Interviewer: What is the target?

Designer: A pyridoxamine 5'-phosphate oxidase N-terminal domain-containing protein from unclassified Candidatus Saccharibacteria, possibly just one domain of it.

Interviewer: The target sequence is MEEIKAILSDNLIGTLATLNEDGSPWATPLHVFADDEALYWFSKDTHQHSLNIERDPRVAVTVWSQSGATRGAYVTGSATKLSAEETPAVLDIVVSAVGKIPPVFENTSAYRLPIGQINSSKSSENRWYFYT

The starting binder, a nanobody numbered sequentially, is QVQLQESGGGLVQAGGSLRLSCVASGRIDDNYAGVWFRQAPGKERKFVAAIQGKSILYAESVKGRFTISRDNAKNTVHLQMNSLKPEDTAVYYCHSVHEDTDDFYWGKGTQVTVSS

The predicted pose of the binder on its target:
């Protein structure tokens, strides 16, 4: 958990992997935000990764940093599109991280990916952490 | 370069009303979100309300009591605050961000104090 926050404090850009309709992979670079429990991002409803999640919520997110020694994290699970009522709490997270809200409201939604349990056997001495 | 100036804060009794205004020194159009945040002493800044085009969003704690609005002809965003409670006491900050660019601005804040 603390590892992901440290990585994001150095680099907010992660990569979101989603599944196309034919099962082929789709990879999207985007800004990723976190609290103690989950990863978040904002995307237009019409972007390919948003359409992919609507059909199949299984995703993976990778974040990494080269500030000092290289480190990173893989988070896998199911993404959830948040409601209008759930969105203000995420805006607080974004403003705390970067000092502004996301620049888009029109047809834009917030998404949540829970950060599951760390896989200790994969997350050994190499500074790469695996959560499911 | 846009600068934001808040006004309308002050001291008010619980149950009362205040109307905050945020005037921009440059042109603000529908491509900018108009946003209010607030910060109570010793607390983190919290989202209050936002307006962009026809879309409006409120924090749950203010829904039904506060109304955000925009007057594009005057480059002004307003926050009508009704049924004020002591927990609404905070510095209220105007914030604006461009939809397509990363241009963003914060005002210096206006104090709202609600006494019981």
């Amino acid at each position: 958990m603390e590892e992901i926050k440290a990585i994001l404090s150095d680099n907010l850009i992660g990569t979101l992997a989603t599944l196309n309709e034919d099962g082929s992979p789709w990879a999207t670079p985007l800004h990723v935000f976190a609290d103690d429990e989950a990863l978040y991002w904002f995307s237009k409803d019409t972007h390919q990764h948003s359409l992919n999640i609507e059909r199949d919520p299984r995703v993976a997110v990778t974040v990494w940093s080269q500030s000092g020694a290289t480190r990173g994290a893989y988070v896998t699970g199911s993404a959830t599109k948040l409601s209008a009522e759930e969105t203000p709490a995420v805006l607080d997270i974004v403003v705390s991280a970067v000092g502004k809200i996301p620049p888009v409201f029109e047809n834009t939604s917030a998404y949540r990916l829970p950060i599951g349990q760390i896989n200790s056997s994969k997350s050994s001495e190499n500074r790469w952490y695996f959560y499911t | 370069q846009v600068q934001l100036q808040e006004s309308g804060g002050g001291l008010v009794q619980a149950g009362g009303s205040l109307r905050l205004s945020c005037v921009a020194s440059g042109r603000i159009d529908d491509n900018y979100a108009g946003v209010w945040f607030r910060q109570a002493p010793g607390k983190e800044r919290k989202f209050v309300a936002a307006i962009q085009g026809k879309s409006i969003l409120y924090a749950e704690s203010v829904k039904g009591r506060f109304t955000i609005s925009r007057d594009n002809a005057k480059n002004t965003v307003h926050l009508q605050m009704n049924s004020l409670k002591p927990e609404d006491t905070a510095v209220y900050y105007c914030h604006s961000v461009h939809e397509d660019t990363d241009d963003f601005y914060w005002g210096k804040g206006t104090q709202v104090t609600v006494s019981s």

Where is the site?

Designer: It spans a helical stretch of the target, A84 to V98, and the following loop, G99 to E106. Every structure and every change in binding here is a computational estimate, not a measurement.

Interviewer: What does A59Y/F104Q do to the binder?

Designer: A59 in CDR2 grazes target P88, and F104 in CDR3 rests against target K100. Computed binding goes down. No reliable pose emerges, and neither mutation can be blamed separately.

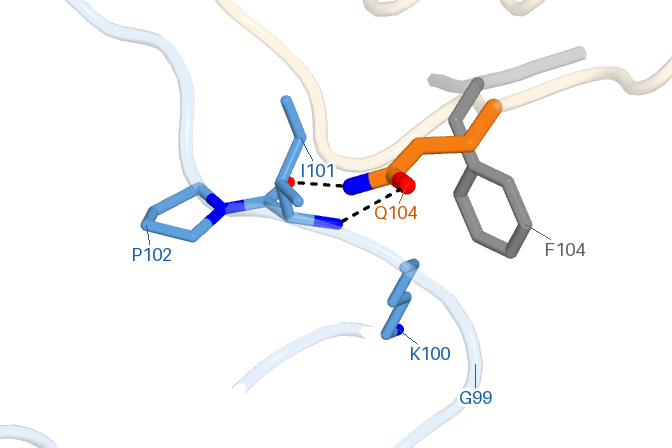
F104Q near target G99, K100 and I101, with the old side chain gray, the new one orange and the target blue. Each close-up shows one of several predicted models, with close polar atoms joined by dashes; the text goes by what most predictions agree on, which may be fewer bonds.

Interviewer: And E99L, in CDR3?

Designer: E99 lies against target V104. Predicted binding is essentially unchanged, so we keep the start. Leucine finds no lasting partner, while binder F104 picks up target G99. The glutamate's contact seems dispensable.

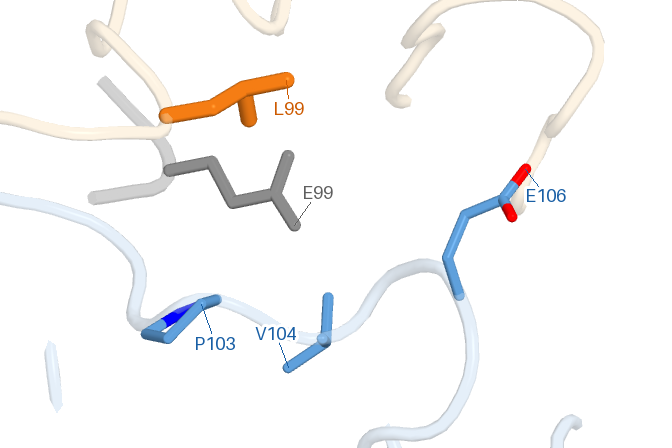
E99L beside target P103, V104 and E106.

Interviewer: What about V97K, in the same loop?

Designer: V97 sits on target P103. The mutation is predicted to diminish binding. Lysine only brushes target I101 and P103, and binder D102 loses its salt bridge to target K100, perhaps disturbed by the added positive charge.

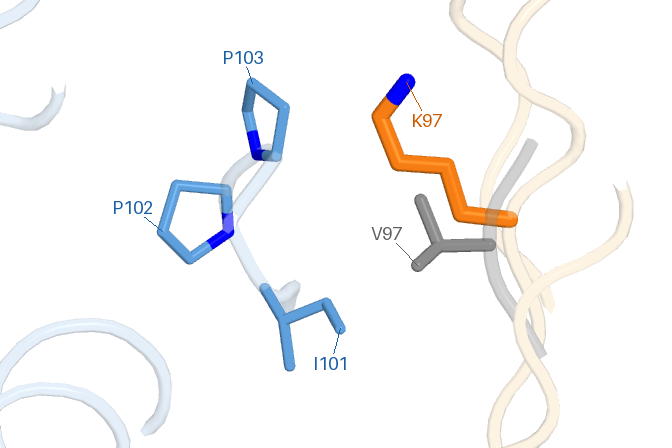
V97K with target I101, P102 and P103.

Interviewer: How does L57Y fare?

Designer: L57 in CDR2 nestles against A84, T87 and P88 of the target helix. The variant is expected to be a much weaker binder. Its placement is uncertain; the ring may fit poorly where leucine sits.

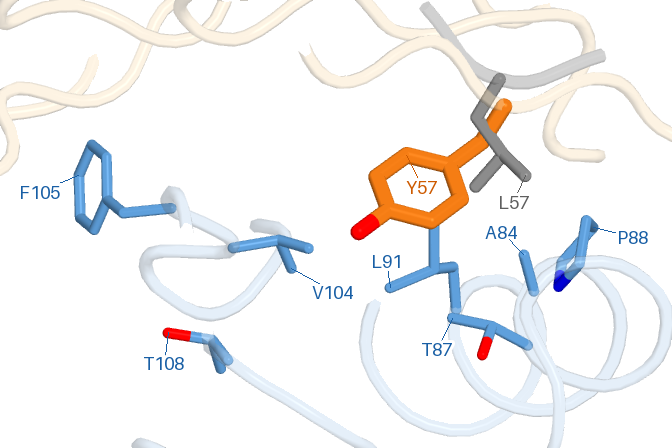
L57Y near target A84, T87, P88 and F105.

Interviewer: What happens with F104K?

Designer: This replaces the ring lying on target K100. Computed binding drops sharply, with no dependable pose. The variant gives up a flat packing surface and may also set two positive charges side by side.

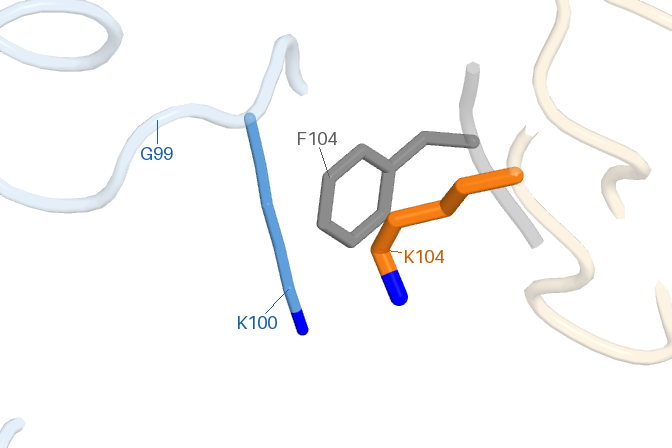
F104K next to target G99 and K100.

Interviewer: And L57R/Y58F?

Designer: L57 contacts the target helix, while Y58 just reaches its P88. The pair is computed to be highly unfavorable, and the binder has no clear placement. Arginine may suit that largely nonpolar patch badly, but the effects can't be separated.

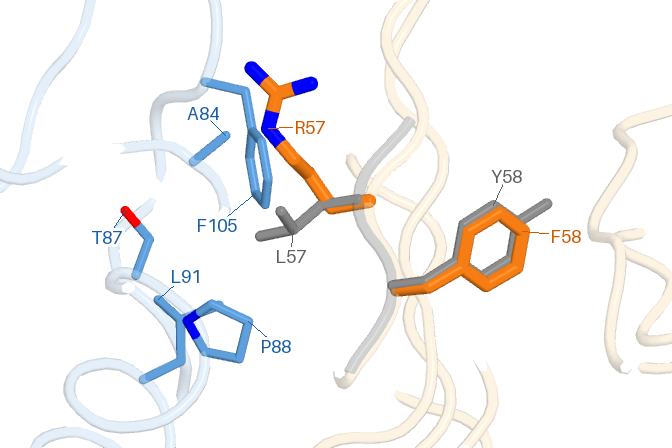
L57R/Y58F, laid onto the earlier design's pose, near target A84, T87 and P88.

Interviewer: What about L57G?

Designer: It removes the side chain touching target A84, T87 and P88. The variant is predicted to bind far more weakly, and no convincing pose forms. Since tyrosine also does poorly, leucine's size and shape probably both matter.

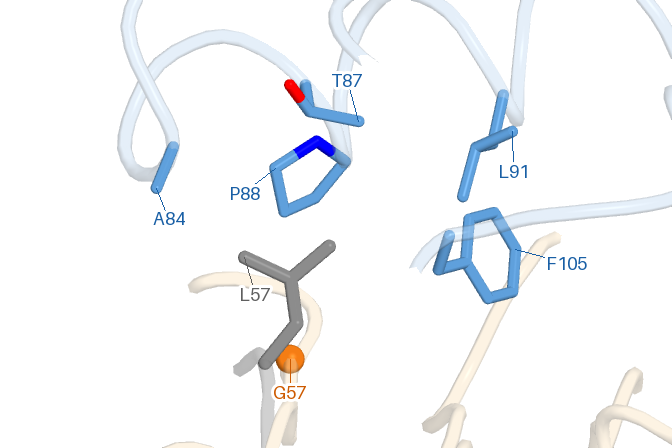
L57G facing target A84, T87 and P88.

Interviewer: How about H95N, in CDR3?

Designer: H95 presses on target K100 and I101 and hydrogen-bonds to the I101 backbone. Computed binding goes down steeply, leaving the pose unresolved. Asparagine can form hydrogen bonds too, but likely lacks the ring's reach and packing surface.

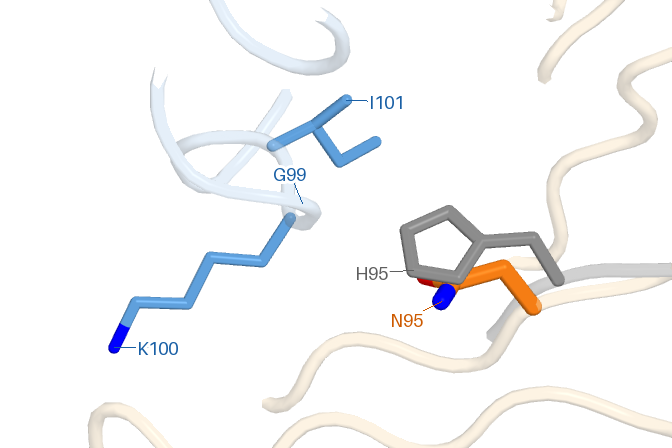
H95N beside target G99, K100 and I101.

Interviewer: What does L57F/V97A do?

Designer: L57 meets the target helix, and V97 meets target P103. Together the mutations are predicted to diminish binding greatly. There is no trustworthy pose. Another poorly fitting ring at 57 is plausible, though trimming the valine could contribute.

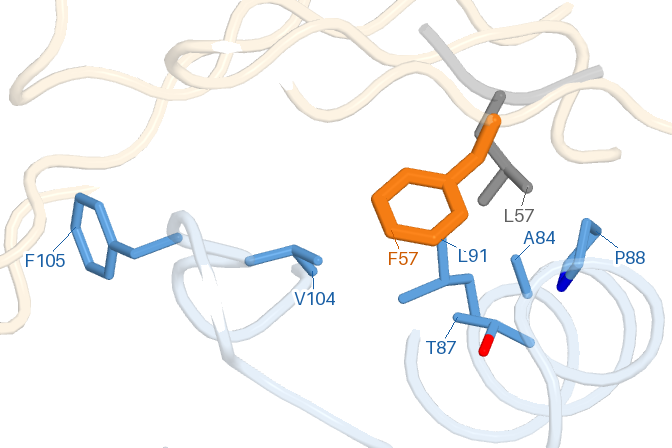
L57F near target A84, T87, P88 and F105.

Interviewer: And V35D, in CDR1?

Designer: V35 touches target I101. The mutation is computed to be unfavorable, without a settled pose. Burying a carboxylate against isoleucine probably costs hydration and offers nothing in return.

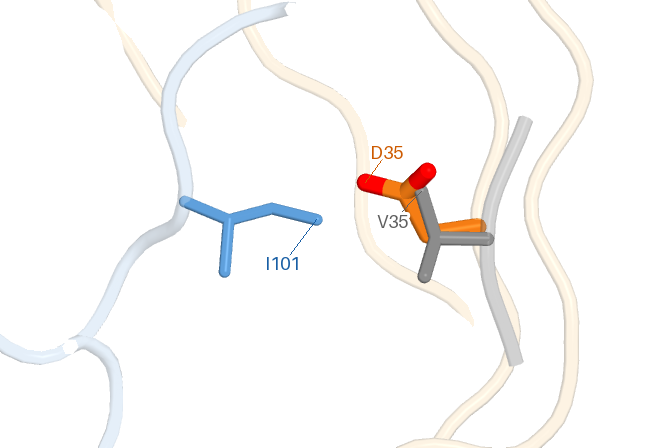
V35D opposite target I101.

Interviewer: What about S55E, in CDR2?

Designer: S55 has no consistent contact with the target. Computed binding goes up, and this becomes the working design. Glutamate lies against target F105, while binder A33 loses its contact with that ring. The longer side chain seems to reach surface that serine cannot.

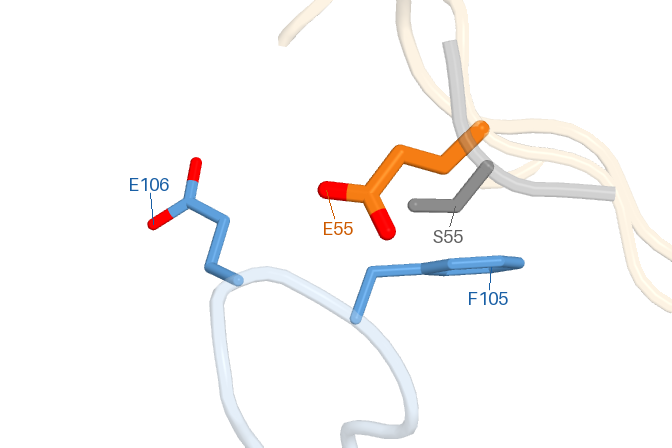
S55E with target F105 and E106.

Interviewer: On that background, how does Y58A/V97P fare?

Designer: Both contacts are light here: Y58 with target P88, and V97 with target K100 and I101. The variant is expected to be a far weaker binder and has no reliable pose. Such light contacts don't explain that; either mutation might disturb the nanobody's own structure.

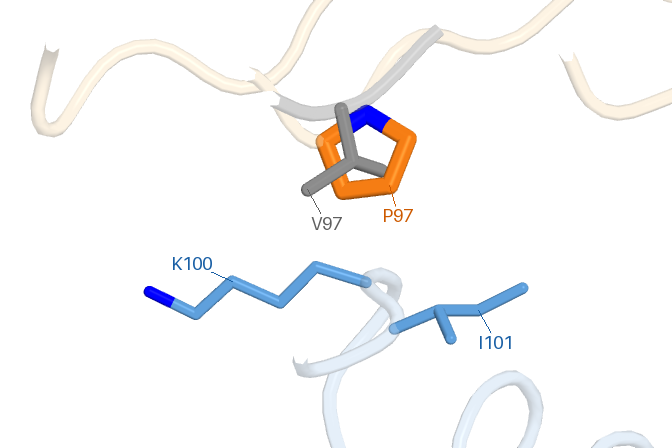
V97P near target K100 and I101.

Interviewer: And E55L?

Designer: E55 rests on target F105. With leucine, the binder is predicted to bind more weakly. L55 touches target V104 and F105, and binder E99 also reaches F105, but binder A50 and L57 lose that ring. The greasier side chain may rearrange the packing rather than add to it.

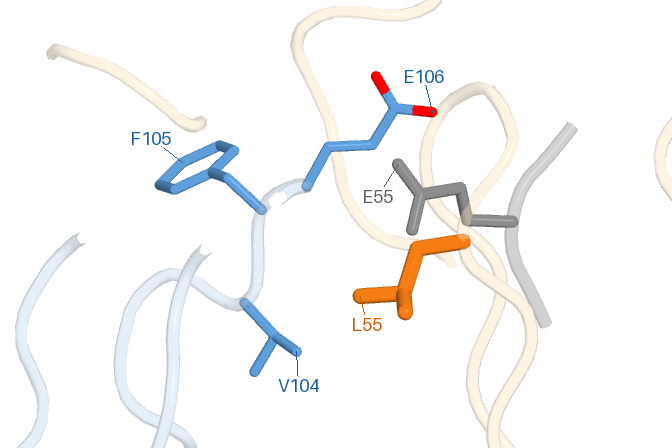
E55L beside target V104, F105 and E106.

Interviewer: What about E55T?

Designer: It replaces the same glutamate on target F105. Computed binding stays about level, so E55 remains. Threonine touches target F105 and E106, binder A33 regains F105, and binder Q52 hydrogen-bonds to the backbone of target P103 and F105. Position 55 apparently needs no charge, and a polar residue that reaches the ring may suffice.

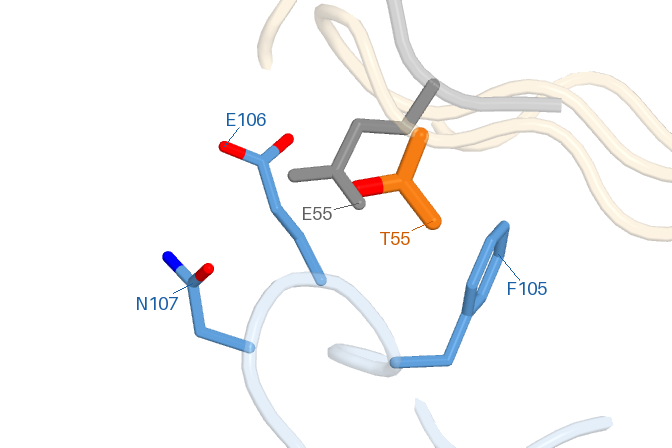
E55T near target F105, E106 and N107.

Interviewer: How does I56T do?

Designer: I56 in CDR2 only skims target F105. The mutation is predicted to boost binding and joins the working design. Threonine's contact is equally faint, so the contacts don't account for the gain.

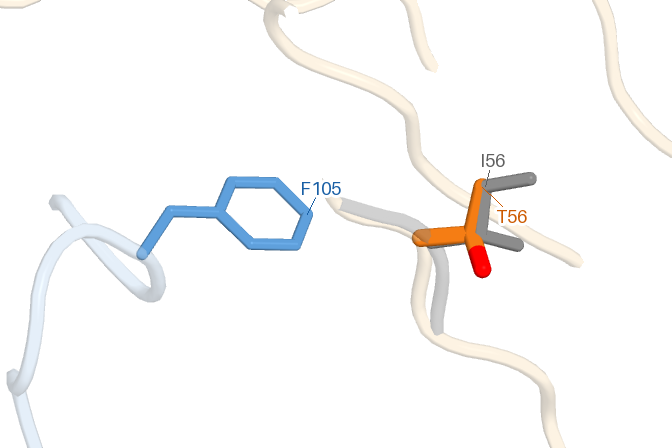
I56T near target F105.

Interviewer: And F104L?

Designer: In the working design, F104 covers target G99 and K100. The swap is computed to be strongly unfavorable, with no credible pose. Leucine is hydrophobic too, so, taken with the lysine variant, this suggests that the flat aromatic ring itself matters.

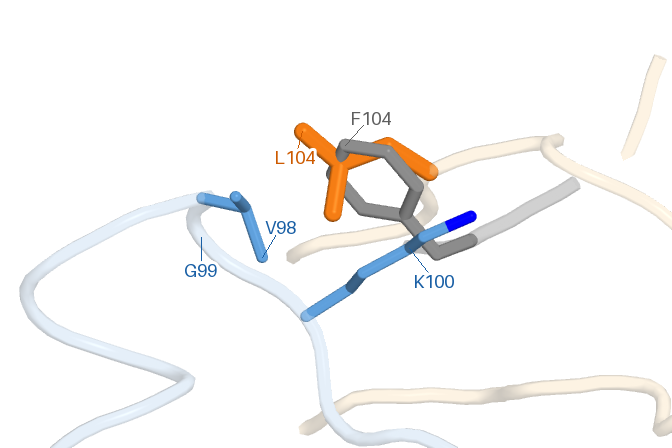
F104L with target V98, G99 and K100.

Interviewer: What does D30G/Q52E do?

Designer: D30 in CDR1 makes no stable target contact, and Q52 in CDR2 leans on target F105. The variant is predicted to bind more tightly, and both mutations are kept. G30 still has no steady partner, while E52 stays on F105 and puts a like charge near target E106. Those contacts don't explain the gain, and neither mutation can take the credit alone.

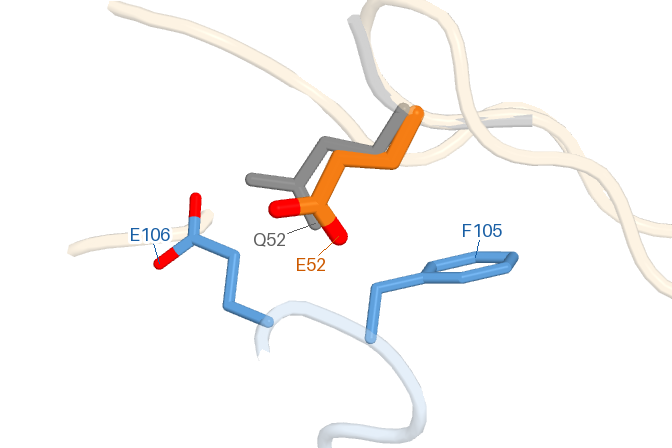
Q52E beside target F105 and E106.

Interviewer: Which design comes out best overall?

Designer: That one, carrying D30G/Q52E/S55E/I56T. It is expected to be a much stronger binder than the start, and its predicted interface is confident. Its sequence is QVQLQESGGGLVQAGGSLRLSCVASGRIDGNYAGVWFRQAPGKERKFVAAIEGKETLYAESVKGRFTISRDNAKNTVHLQMNSLKPEDTAVYYCHSVHEDTDDFYWGKGTQVTVSS

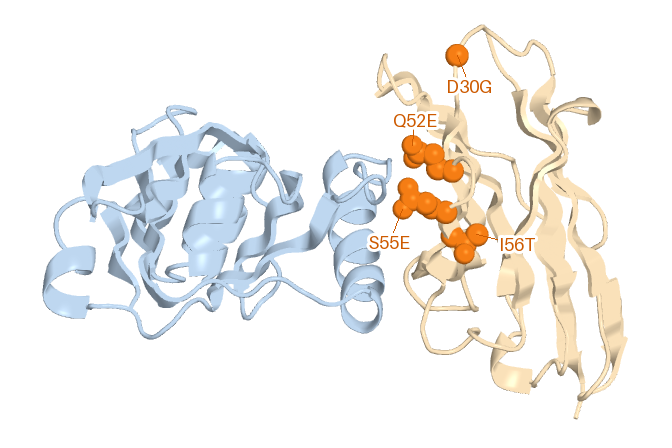
The final complex, with the target pale blue, the binder pale orange and side chains that differ from the start as orange spheres.

Interviewer: So what does this target want from a binder?

Designer: The predictions favor nonpolar cover for the helix and I101. Binder F47 sits on target P88 and L91, F37 and W106 on V95, and V35 and F37 on I101, although of these only V35 is varied here.

Along the target loop, they favor histidine at binder 95, bonded to the I101 backbone, and phenylalanine at 104, over G99 and K100. Target K100 also meets binder V97 and forms a salt bridge with D102.

Target F105 is surrounded by binder A50, E52, E55 and L57, the last having shifted from its starting helix contacts. Leucine is preferred at 57, glutamate or threonine at 55, and threonine over isoleucine at 56.

The predictions argue against aspartate at 35, lysine at 97, leucine at 55, and replacing H95, L57 or F104, even with chemically similar residues.